# Tuning an antibody Fv against ApaG

The target is the Co2+/Mg2+ efflux protein ApaG from Flavobacteriia.

Target sequence (residues cited without a prefix): MTQITALTEGVLIRVSTQFRADVSQTTDSSYFFSYRIDIENQNQFTVQLLHRDWFIFDSLNPTIHVSGEGVVGQQPILESGELYQYTSGCELKSEMGSMHGFYTFKNMETGQLFKVDIPVFQLNFPGKLN

Starting Fv (heavy chain H: and light chain L:, each numbered sequentially): VH: EVQLVQSGAEVKKPGESLKISCKGSGYSRLGLFAGWVRQMPGKGLEWMGIIYQLDSDTRYSPSFQGQVTISADKSITTAYLQWSSLKASDTAMYYCARSEDDNPYQLDYWGQGTLVTVSS VL: DIVMTQTPLSSPVTLGQPASISCRSSQSLESALGINRLSWLQQRPGQPPRLLIYKASNRLSGVPDRFSGSGAGTDFTLKISRVEAEDVGVYYCMQYSQSSATFGGGTKVEIK

Here is the predicted structure of the unmutated complex.
Amino acid sequence: MTQITALTEGVLIRVSTQFRADVSQTTDSSYFFSYRIDIENQNQFTVQLLHRDWFIFDSLNPTIHVSGEGVVGQQPILESGELYQYTSGCELKSEMGSMHGFYTFKNMETGQLFKVDIPVFQLNFPGKLN
Amino acid sequence: EVQLVQSGAEVKKPGESLKISCKGSGYSRLGLFAGWVRQMPGKGLEWMGIIYQLDSDTRYSPSFQGQVTISADKSITTAYLQWSSLKASDTAMYYCARSEDDNPYQLDYWGQGTLVTVSS
Amino acid sequence: DIVMTQTPLSSPVTLGQPASISCRSSQSLESALGINRLSWLQQRPGQPPRLLIYKASNRLSGVPDRFSGSGAGTDFTLKISRVEAEDVGVYYCMQYSQSSATFGGGTKVEIK
């Protein structure tokens, strides 16, 4: 399990991925990956996650942009030092791809919006890549 | 293409249990959330609840909390709606619905419906 | 609890004429980012519901452009610019804020 991290504006993002063989249908070019996102607010002020933007690269297809409010139906409020974790999924049509993006957060003390980077992480089928 | 296929119509007696299913295809962002909606004969739509199939996190409308059980299989292809003891007032059409991407409560795709008839 | 109120309950319309359906919510549906979390659904006779409009004004792909949504906050409108025979059915507004969904009571559109 590979974990990739990034820190932006005091918000730490950790990403880990898992190929889901139990859900994938590789004979039909369906490669499903789950990804776990850990979010830690290292600021002294409270923040709220409002919006996500994903850029999904599939080696055999054009880049896809996914944009929406919150994550998994939630817009979590994180006090100083608080952690939030969620898991979601992505289907690729090929054995290889990647994701990156950003979250839009609100500083709850000032009302200002700011972006937090989601680091690039790979979505690679573990089969016969060797 | 997302397809939602529900189990067939049911005719039951009061007090019997029932579990109906909704099988989805297409596992990208689609199908991770499964919602259930009731439509009583001649009436409008009622949101019953939703499940996040990856971790079985389930949320119910207050009107349905404790009245039904929403669940999913571990391969995340199928969601279920279940009653432990049916009442005549449970006679209705039951739809499953799933969101494409933006908000799990948006209900972008709908199954064909399962008619449940509960009579003595 | 967000209450959704639709008017009218029934909208008989001459073929080719416009129809207008109103939806009012008991609380604002506007997010901090200015997104109105309201959808419009169509249910043709004997069919499941079908999403037409999301985020108050965004038409789902494949929905004819004679359908348009407008409004913000607590007041929303669905318009059909020229009603066709296939547009007969019941139309529902639906809010999806606060991690829930609530439907309006529905508006029946029929050809007179």

Every structure and binding effect described here is a computer prediction rather than a measurement.

## Step 1: H:Asp102Glu + L:Ala32Glu

H:Asp102 in CDR-H3 only grazes Arg52 and the stretch from Ser67 to Glu69, while L:Ala32 in CDR-L1 just reaches Leu50. The pair is predicted to be advantageous and becomes the current lead.

H:Glu102 forms a salt bridge with Arg52 and hydrogen bonds with Tyr35 and Ser88, while L:Glu32 pairs with Lys106. Elsewhere, H:Arg59 gains a hydrogen bond to the Val72 backbone. Both longer side chains seem to bring negative charge within reach of a basic target residue, though their contributions cannot be separated.

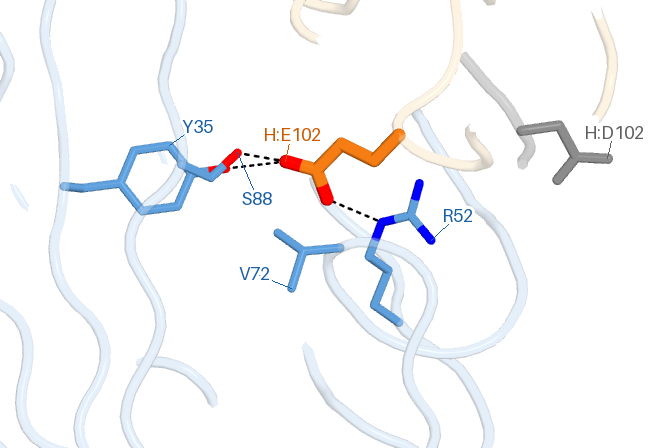
H:Asp102Glu beside Tyr35, Arg52 and Ser88, with the old side chain gray, the new one orange and target residues blue. The close-ups each come from a single predicted structure, whose polar contacts are dashed; the text counts only contacts that most of the models share.

## Step 2: H:Ser28Gly + L:Arg37Tyr

H:Ser28 in CDR-H1 has no lasting partner, whereas L:Arg37 in CDR-L1 makes a salt bridge with Glu69 and a hydrogen bond with Gln75. This variant scores below the current lead and is dropped.

L:Tyr37 hydrogen-bonds to His51 and rests against Glu69 but cannot complement its charge. L:Ser31 and L:Ile35 also lose their Glu69 contacts, and H:Gly28 merely brushes Phe32 and Glu91. Disruption around Glu69 is the likeliest cost.

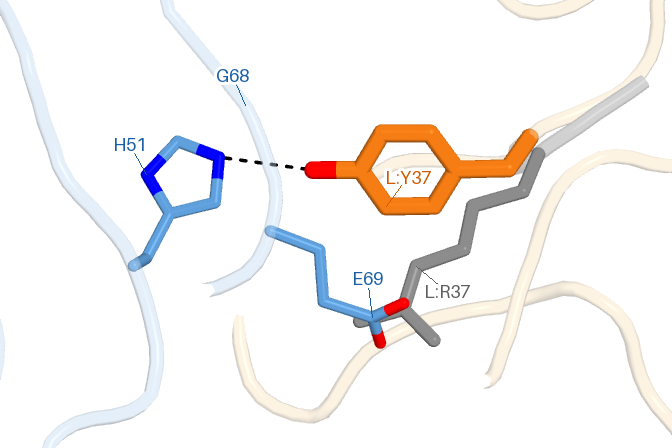
L:Arg37Tyr with target residues His51, Gly68 and Glu69.

## Step 3: H:Arg29Tyr + H:Leu32Phe

In CDR-H1, H:Arg29 lies against Glu91, and H:Leu32 against Phe32 and Ser88. Making both aromatic is expected to reduce affinity sharply, so the current lead stands.

Neither ring finds a stable contact, and the pose shifts. Some neighbors pick up new packing, but H:Tyr52 loses Thr87 and the framework residue H:Ile76 loses Val23. One or both rings may be too bulky for the original arrangement.

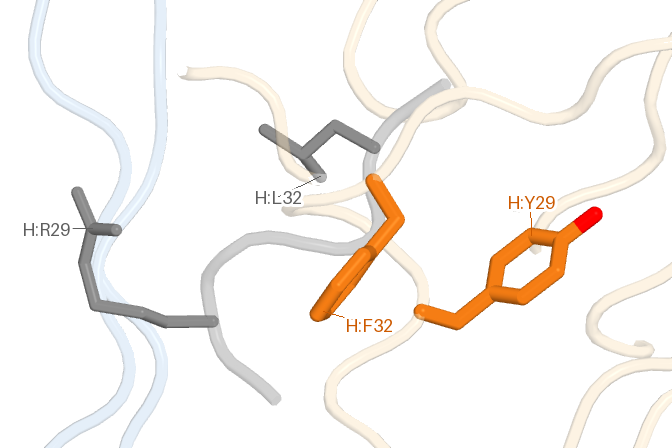
H:Arg29Tyr + H:Leu32Phe, with no target residue near enough to draw.

## Step 4: H:Ser28Ile + H:Asn103Ser + L:Gln98Leu

Neither H:Ser28 nor L:Gln98 in CDR-L3 engages the target consistently, and H:Asn103 in CDR-H3 only skims Arg52. The combination scores above the current lead and replaces it.

The H:Ile28 backbone hydrogen-bonds to Glu91, H:Ser103 hydrogen-bonds to Arg52, and L:Leu98 settles on the loop from Gly73 to Gln75. H:Tyr27 gains packing with Glu91 and Leu92, as does H:Arg29 with Ile64. Recruiting underused positions apparently outweighs the losses, which include the hydrogen bonds from L:Arg37 to Gln75 and from L:Ser99 to the Gly73 backbone. No single swap can take the credit.

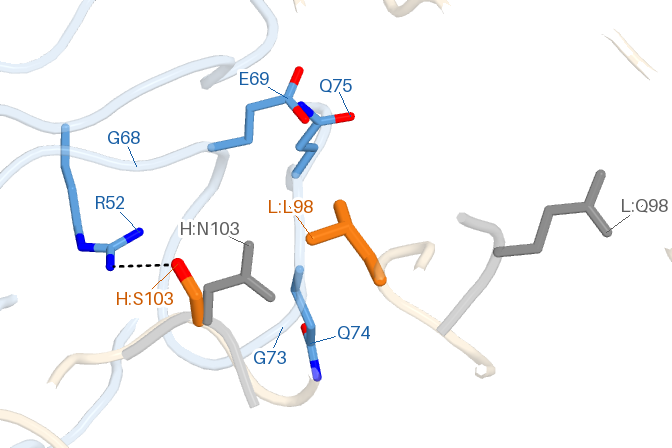
L:Gln98Leu + H:Asn103Ser with target residues Arg52, Gly73, Gln74 and Gln75.

## Step 5: H:Leu30Ile + H:Leu54Ile

H:Leu30 in CDR-H1 sits on a hydrophobic patch of Ile56, Val66 and Cys90, while H:Leu54 in CDR-H2 covers Thr87 and Ser88. The swaps are predicted to be tolerated, with no clear gain, and both leucines stay.

H:Ile30 touches Trp54 and Val66, H:Ile54 keeps the same partners, and H:Glu102 adds a backbone hydrogen bond with Gly73. Moving a branch point preserves size and hydrophobicity, which probably yields comparable packing here.

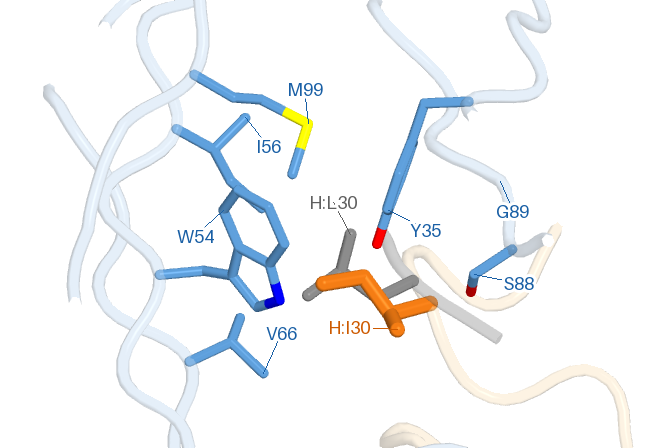
H:Leu30Ile among target residues Trp54, Ile56 and Val66.

## Step 6: H:Ile28Tyr + H:Leu54Met

H:Ile28 holds Glu91 through its backbone, and H:Leu54 contacts Thr87 and Ser88. The result scores about level with the current lead, which is retained.

H:Tyr28 keeps the backbone bond and adds packing with Ile64, but H:Arg29 loses Ile64 and its own backbone bond to Glu91. H:Tyr27 leaves Leu92, and H:Met54 retains only Ser88. Gains and losses plausibly cancel.

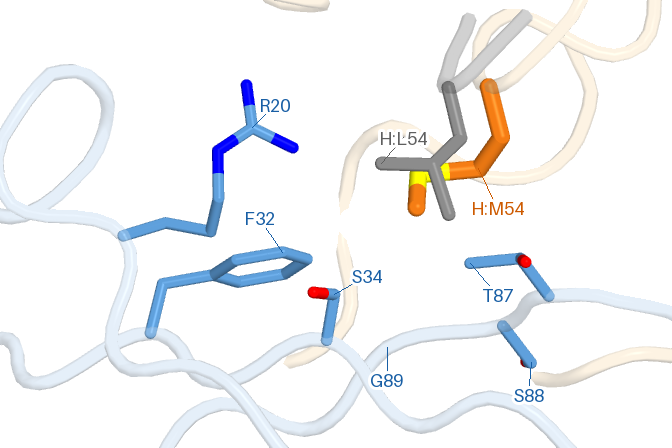
H:Leu54Met near target residues Phe32, Thr87 and Ser88.

## Step 7: H:Tyr27Asp + H:Arg29Lys + H:Glu102Gly

H:Tyr27 in CDR-H1 hydrogen-bonds to Asp58 and lies across Glu91, Leu92 and Lys93. H:Arg29 touches Ile64 and pairs backbone to backbone with Glu91, while H:Glu102 engages Arg52, Tyr35 and Ser88. This set is predicted to be severely damaging and is discarded.

H:Asp27 scarcely reaches Lys93, H:Lys29 simply leans on Glu91, and H:Gly102 offers Arg52 only a backbone hydrogen bond. H:Ile28 and H:Leu30 lose contacts too. Removing both an aromatic surface and a salt bridge probably loosens CDR-H1 and CDR-H3 together.

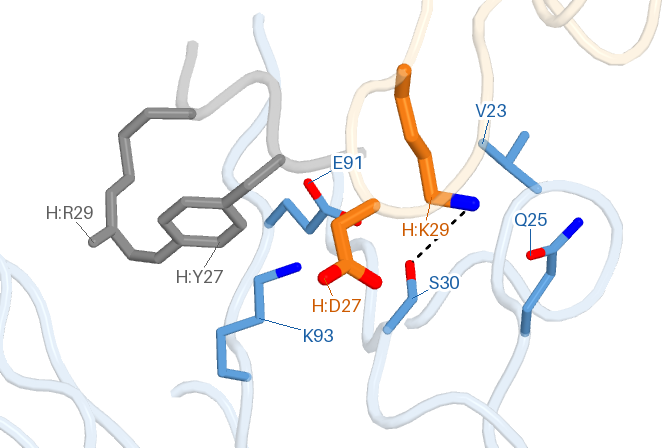
H:Arg29Lys + H:Tyr27Asp with target residues Glu91 and Lys93.

## Step 8: H:Arg29Asn + L:Glu32Tyr + L:Arg37Ser

H:Arg29 contacts Ile64 and Glu91. L:Glu32 touches Leu50 and forms a salt bridge with Lys106, as L:Arg37 does with Glu69. Scoring far below the current lead, the variant is not kept.

H:Asn29 meets Ile56 and L:Tyr32 covers Leu50 and Leu113, but L:Ser37 hardly reaches Glu69. H:Tyr52 also loses its hydrogen bond to Ser88. The new packing seems a poor substitute for the light chain's charge pairs, although the heavy-chain swap may share the blame.

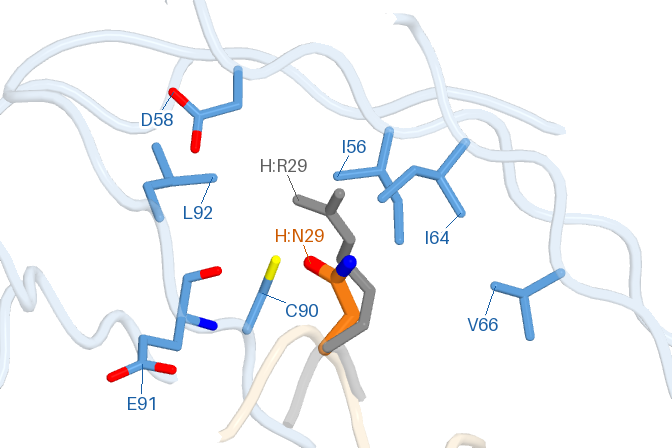
H:Arg29Asn among target residues Ile56, Ile64 and Glu91.

## Step 9: H:Leu30Trp + L:Ser31Tyr

H:Leu30 occupies the Ile56, Val66 and Cys90 patch, and L:Ser31 in CDR-L1 hydrogen-bonds to Glu69. Enlarging both is expected to reduce affinity, and the current lead is unchanged.

H:Trp30 keeps only Ile56, and L:Tyr31 loses the hydrogen bond. Contacts made by H:Tyr27, H:Tyr52 and L:Leu33 also lapse. These sites appear to suit compact residues: tyrosine has a hydroxyl like serine, but holds it much farther from the backbone.

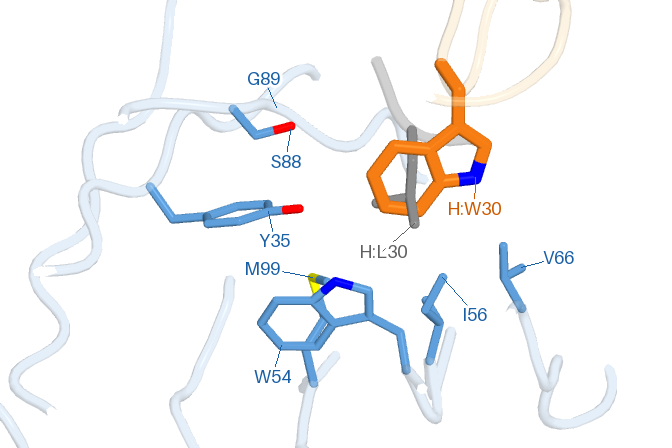
H:Leu30Trp with target residues Trp54, Ile56 and Val66.

## Step 10: H:Tyr52Leu + H:Asp101Ser + L:Leu33Tyr

H:Tyr52 in CDR-H2 rests on Val72 and hydrogen-bonds to Ser88 and the Thr87 backbone. H:Asp101 in CDR-H3 touches Val66, and L:Leu33 in CDR-L1 covers Leu50 and His51. The swaps are predicted to be strongly damaging and are set aside.

H:Leu52 keeps Val72 but has no hydroxyl for the hydrogen bonds. The H:Ser101 backbone bonds to Arg52, and L:Tyr33 adds Thr104 to the existing packing. The lost tyrosine bonds are a plausible cause, as is the removal of a negative charge near Arg52.

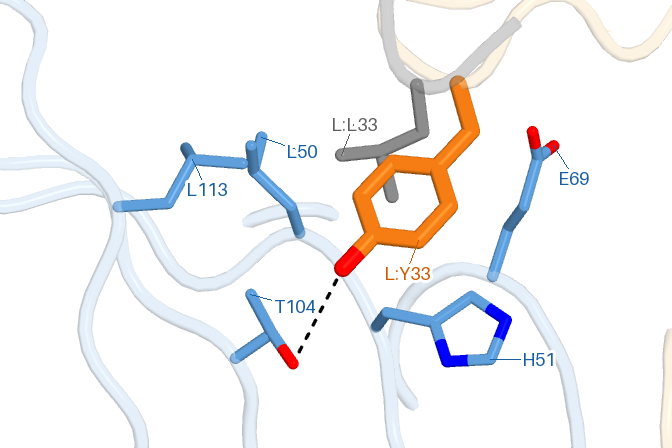
L:Leu33Tyr beside target residues Leu50, His51 and Thr104.

## Step 11: H:Phe33Trp + H:Leu107Phe

H:Phe33 in CDR-H1 lies against Val72, while H:Leu107 in CDR-H3 makes no persistent target contact. Together the swaps are expected to enhance affinity, and both are carried into the current lead.

H:Trp33 still touches Val72, and H:Phe107 has no regular partner on the target. The visible gain is indirect, as H:Leu54 now reaches Phe32. The larger rings might adjust how the loops sit, but the contacts explain little.

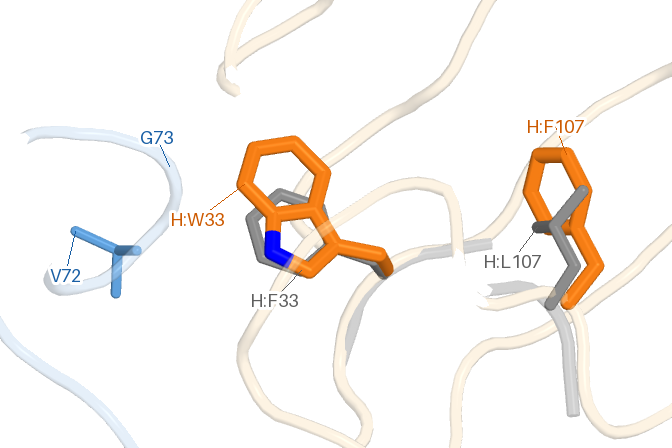
H:Phe33Trp + H:Leu107Phe with target residues Val72 and Gly73.

## Step 12: H:Tyr27Glu + H:Arg29Asn + H:Trp33Ser

H:Tyr27 spans Glu91 to Lys93, H:Arg29 touches Ile56 and Ile64, and both hydrogen-bond to the Glu91 backbone. H:Trp33 covers Val72. This design scores below the current lead and goes no further.

H:Asn29 hydrogen-bonds to Glu91, but H:Glu27 only grazes Lys93 and H:Ser33 loses Val72. As in step 7, H:Ile28 releases Glu91 and H:Leu30 leaves Ile56 and Val66. The large side chains probably help seat the whole loop.

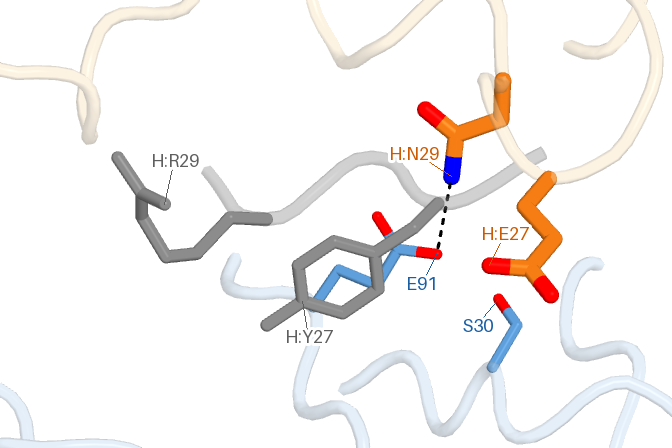
H:Arg29Asn + H:Tyr27Glu near target residues Ser30 and Glu91.

## Step 13: H:Gln53Pro + H:Leu54Ile

H:Gln53 in CDR-H2 has no settled target contact, while H:Leu54 now touches Phe32, Thr87 and Ser88. The pair is predicted to be damaging, so neither swap is adopted.

H:Pro53 gains no partner, and H:Ile54 keeps Thr87 and Ser88 but misses Phe32. Isoleucine may have been tolerated in step 5 because leucine had no Phe32 contact to lose then. Proline could also restrict the loop's backbone unfavorably.

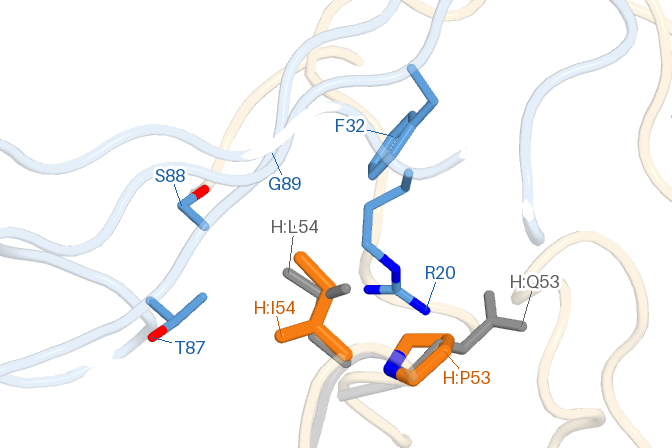
H:Leu54Ile + H:Gln53Pro with target residues Phe32, Thr87 and Ser88.

## Step 14: H:Leu30Ile + H:Leu54Ile + L:Ser31Thr

H:Leu30 contacts Ile56, Val66 and Cys90, H:Leu54 contacts Phe32, Thr87 and Ser88, and L:Ser31 hydrogen-bonds to Glu69. These swaps are expected to reduce affinity, leaving the current lead in place.

H:Ile30 loses Ile56, H:Ile54 again misses Phe32, and L:Thr31 only brushes Glu69. Since the same isoleucines were tolerated in step 5, suspicion falls on the lost Glu69 hydrogen bond or the more recently acquired Phe32 contact.

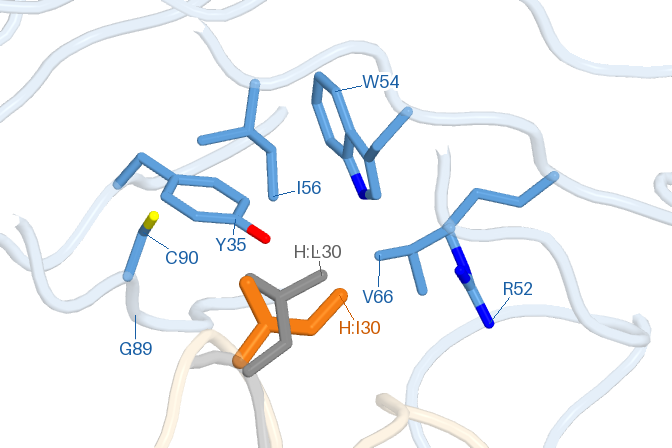
H:Leu30Ile among target residues Ile56, Val66 and Cys90.

## The resulting design

The best design overall comes from step 11. It carries H:Ser28Ile + H:Phe33Trp + H:Asp102Glu + H:Asn103Ser + H:Leu107Phe + L:Ala32Glu + L:Gln98Leu. It scores far above the start, and its interface is predicted with confidence.

Final sequence: VH: EVQLVQSGAEVKKPGESLKISCKGSGYIRLGLWAGWVRQMPGKGLEWMGIIYQLDSDTRYSPSFQGQVTISADKSITTAYLQWSSLKASDTAMYYCARSEDESPYQFDYWGQGTLVTVSS VL: DIVMTQTPLSSPVTLGQPASISCRSSQSLESELGINRLSWLQQRPGQPPRLLIYKASNRLSGVPDRFSGSGAGTDFTLKISRVEAEDVGVYYCMQYSLSSATFGGGTKVEIK

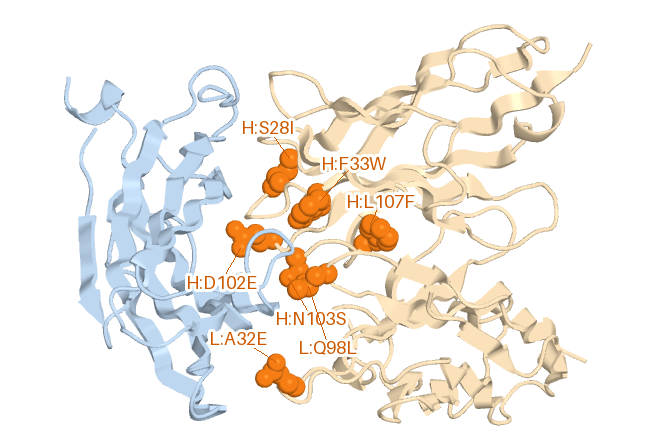
The whole final complex, with ApaG pale blue, the Fv pale orange and side chains that differ from the start as orange spheres.

## What ApaG wants from a binder

The predictions favor complementary charges with enough reach. Arg52 takes acidic H:Asp101 and H:Glu102 plus the H:Ser103 hydroxyl, Lys106 takes L:Glu32, and Glu69 takes basic L:Arg37 supported by small, polar L:Ser31.

They also favor a well-seated CDR-H1, with aromatic H:Tyr27 along Glu91 to Lys93, backbone bonds from H:Ile28 and H:Arg29 to Glu91, and that long arginine against Ile56 and Ile64. Aromatic H:Trp33 and H:Tyr52 suit Val72, with the tyrosine also bonding to Thr87 and Ser88. Medium-sized aliphatic residues supply much of the remaining packing: H:Leu30 on the Val66 patch, H:Leu32 and H:Leu54 on Phe32, L:Leu33 on Leu50, and L:Leu98 on the Gly73 loop.

The predictions argue against removing the salt bridges, placing an acid at H:27, replacing H:Arg29 or H:Tyr52, putting proline at H:53, or introducing rings at H:30, H:32 or L:31. Because every swap was made alongside others, each preference for an individual position remains an inference.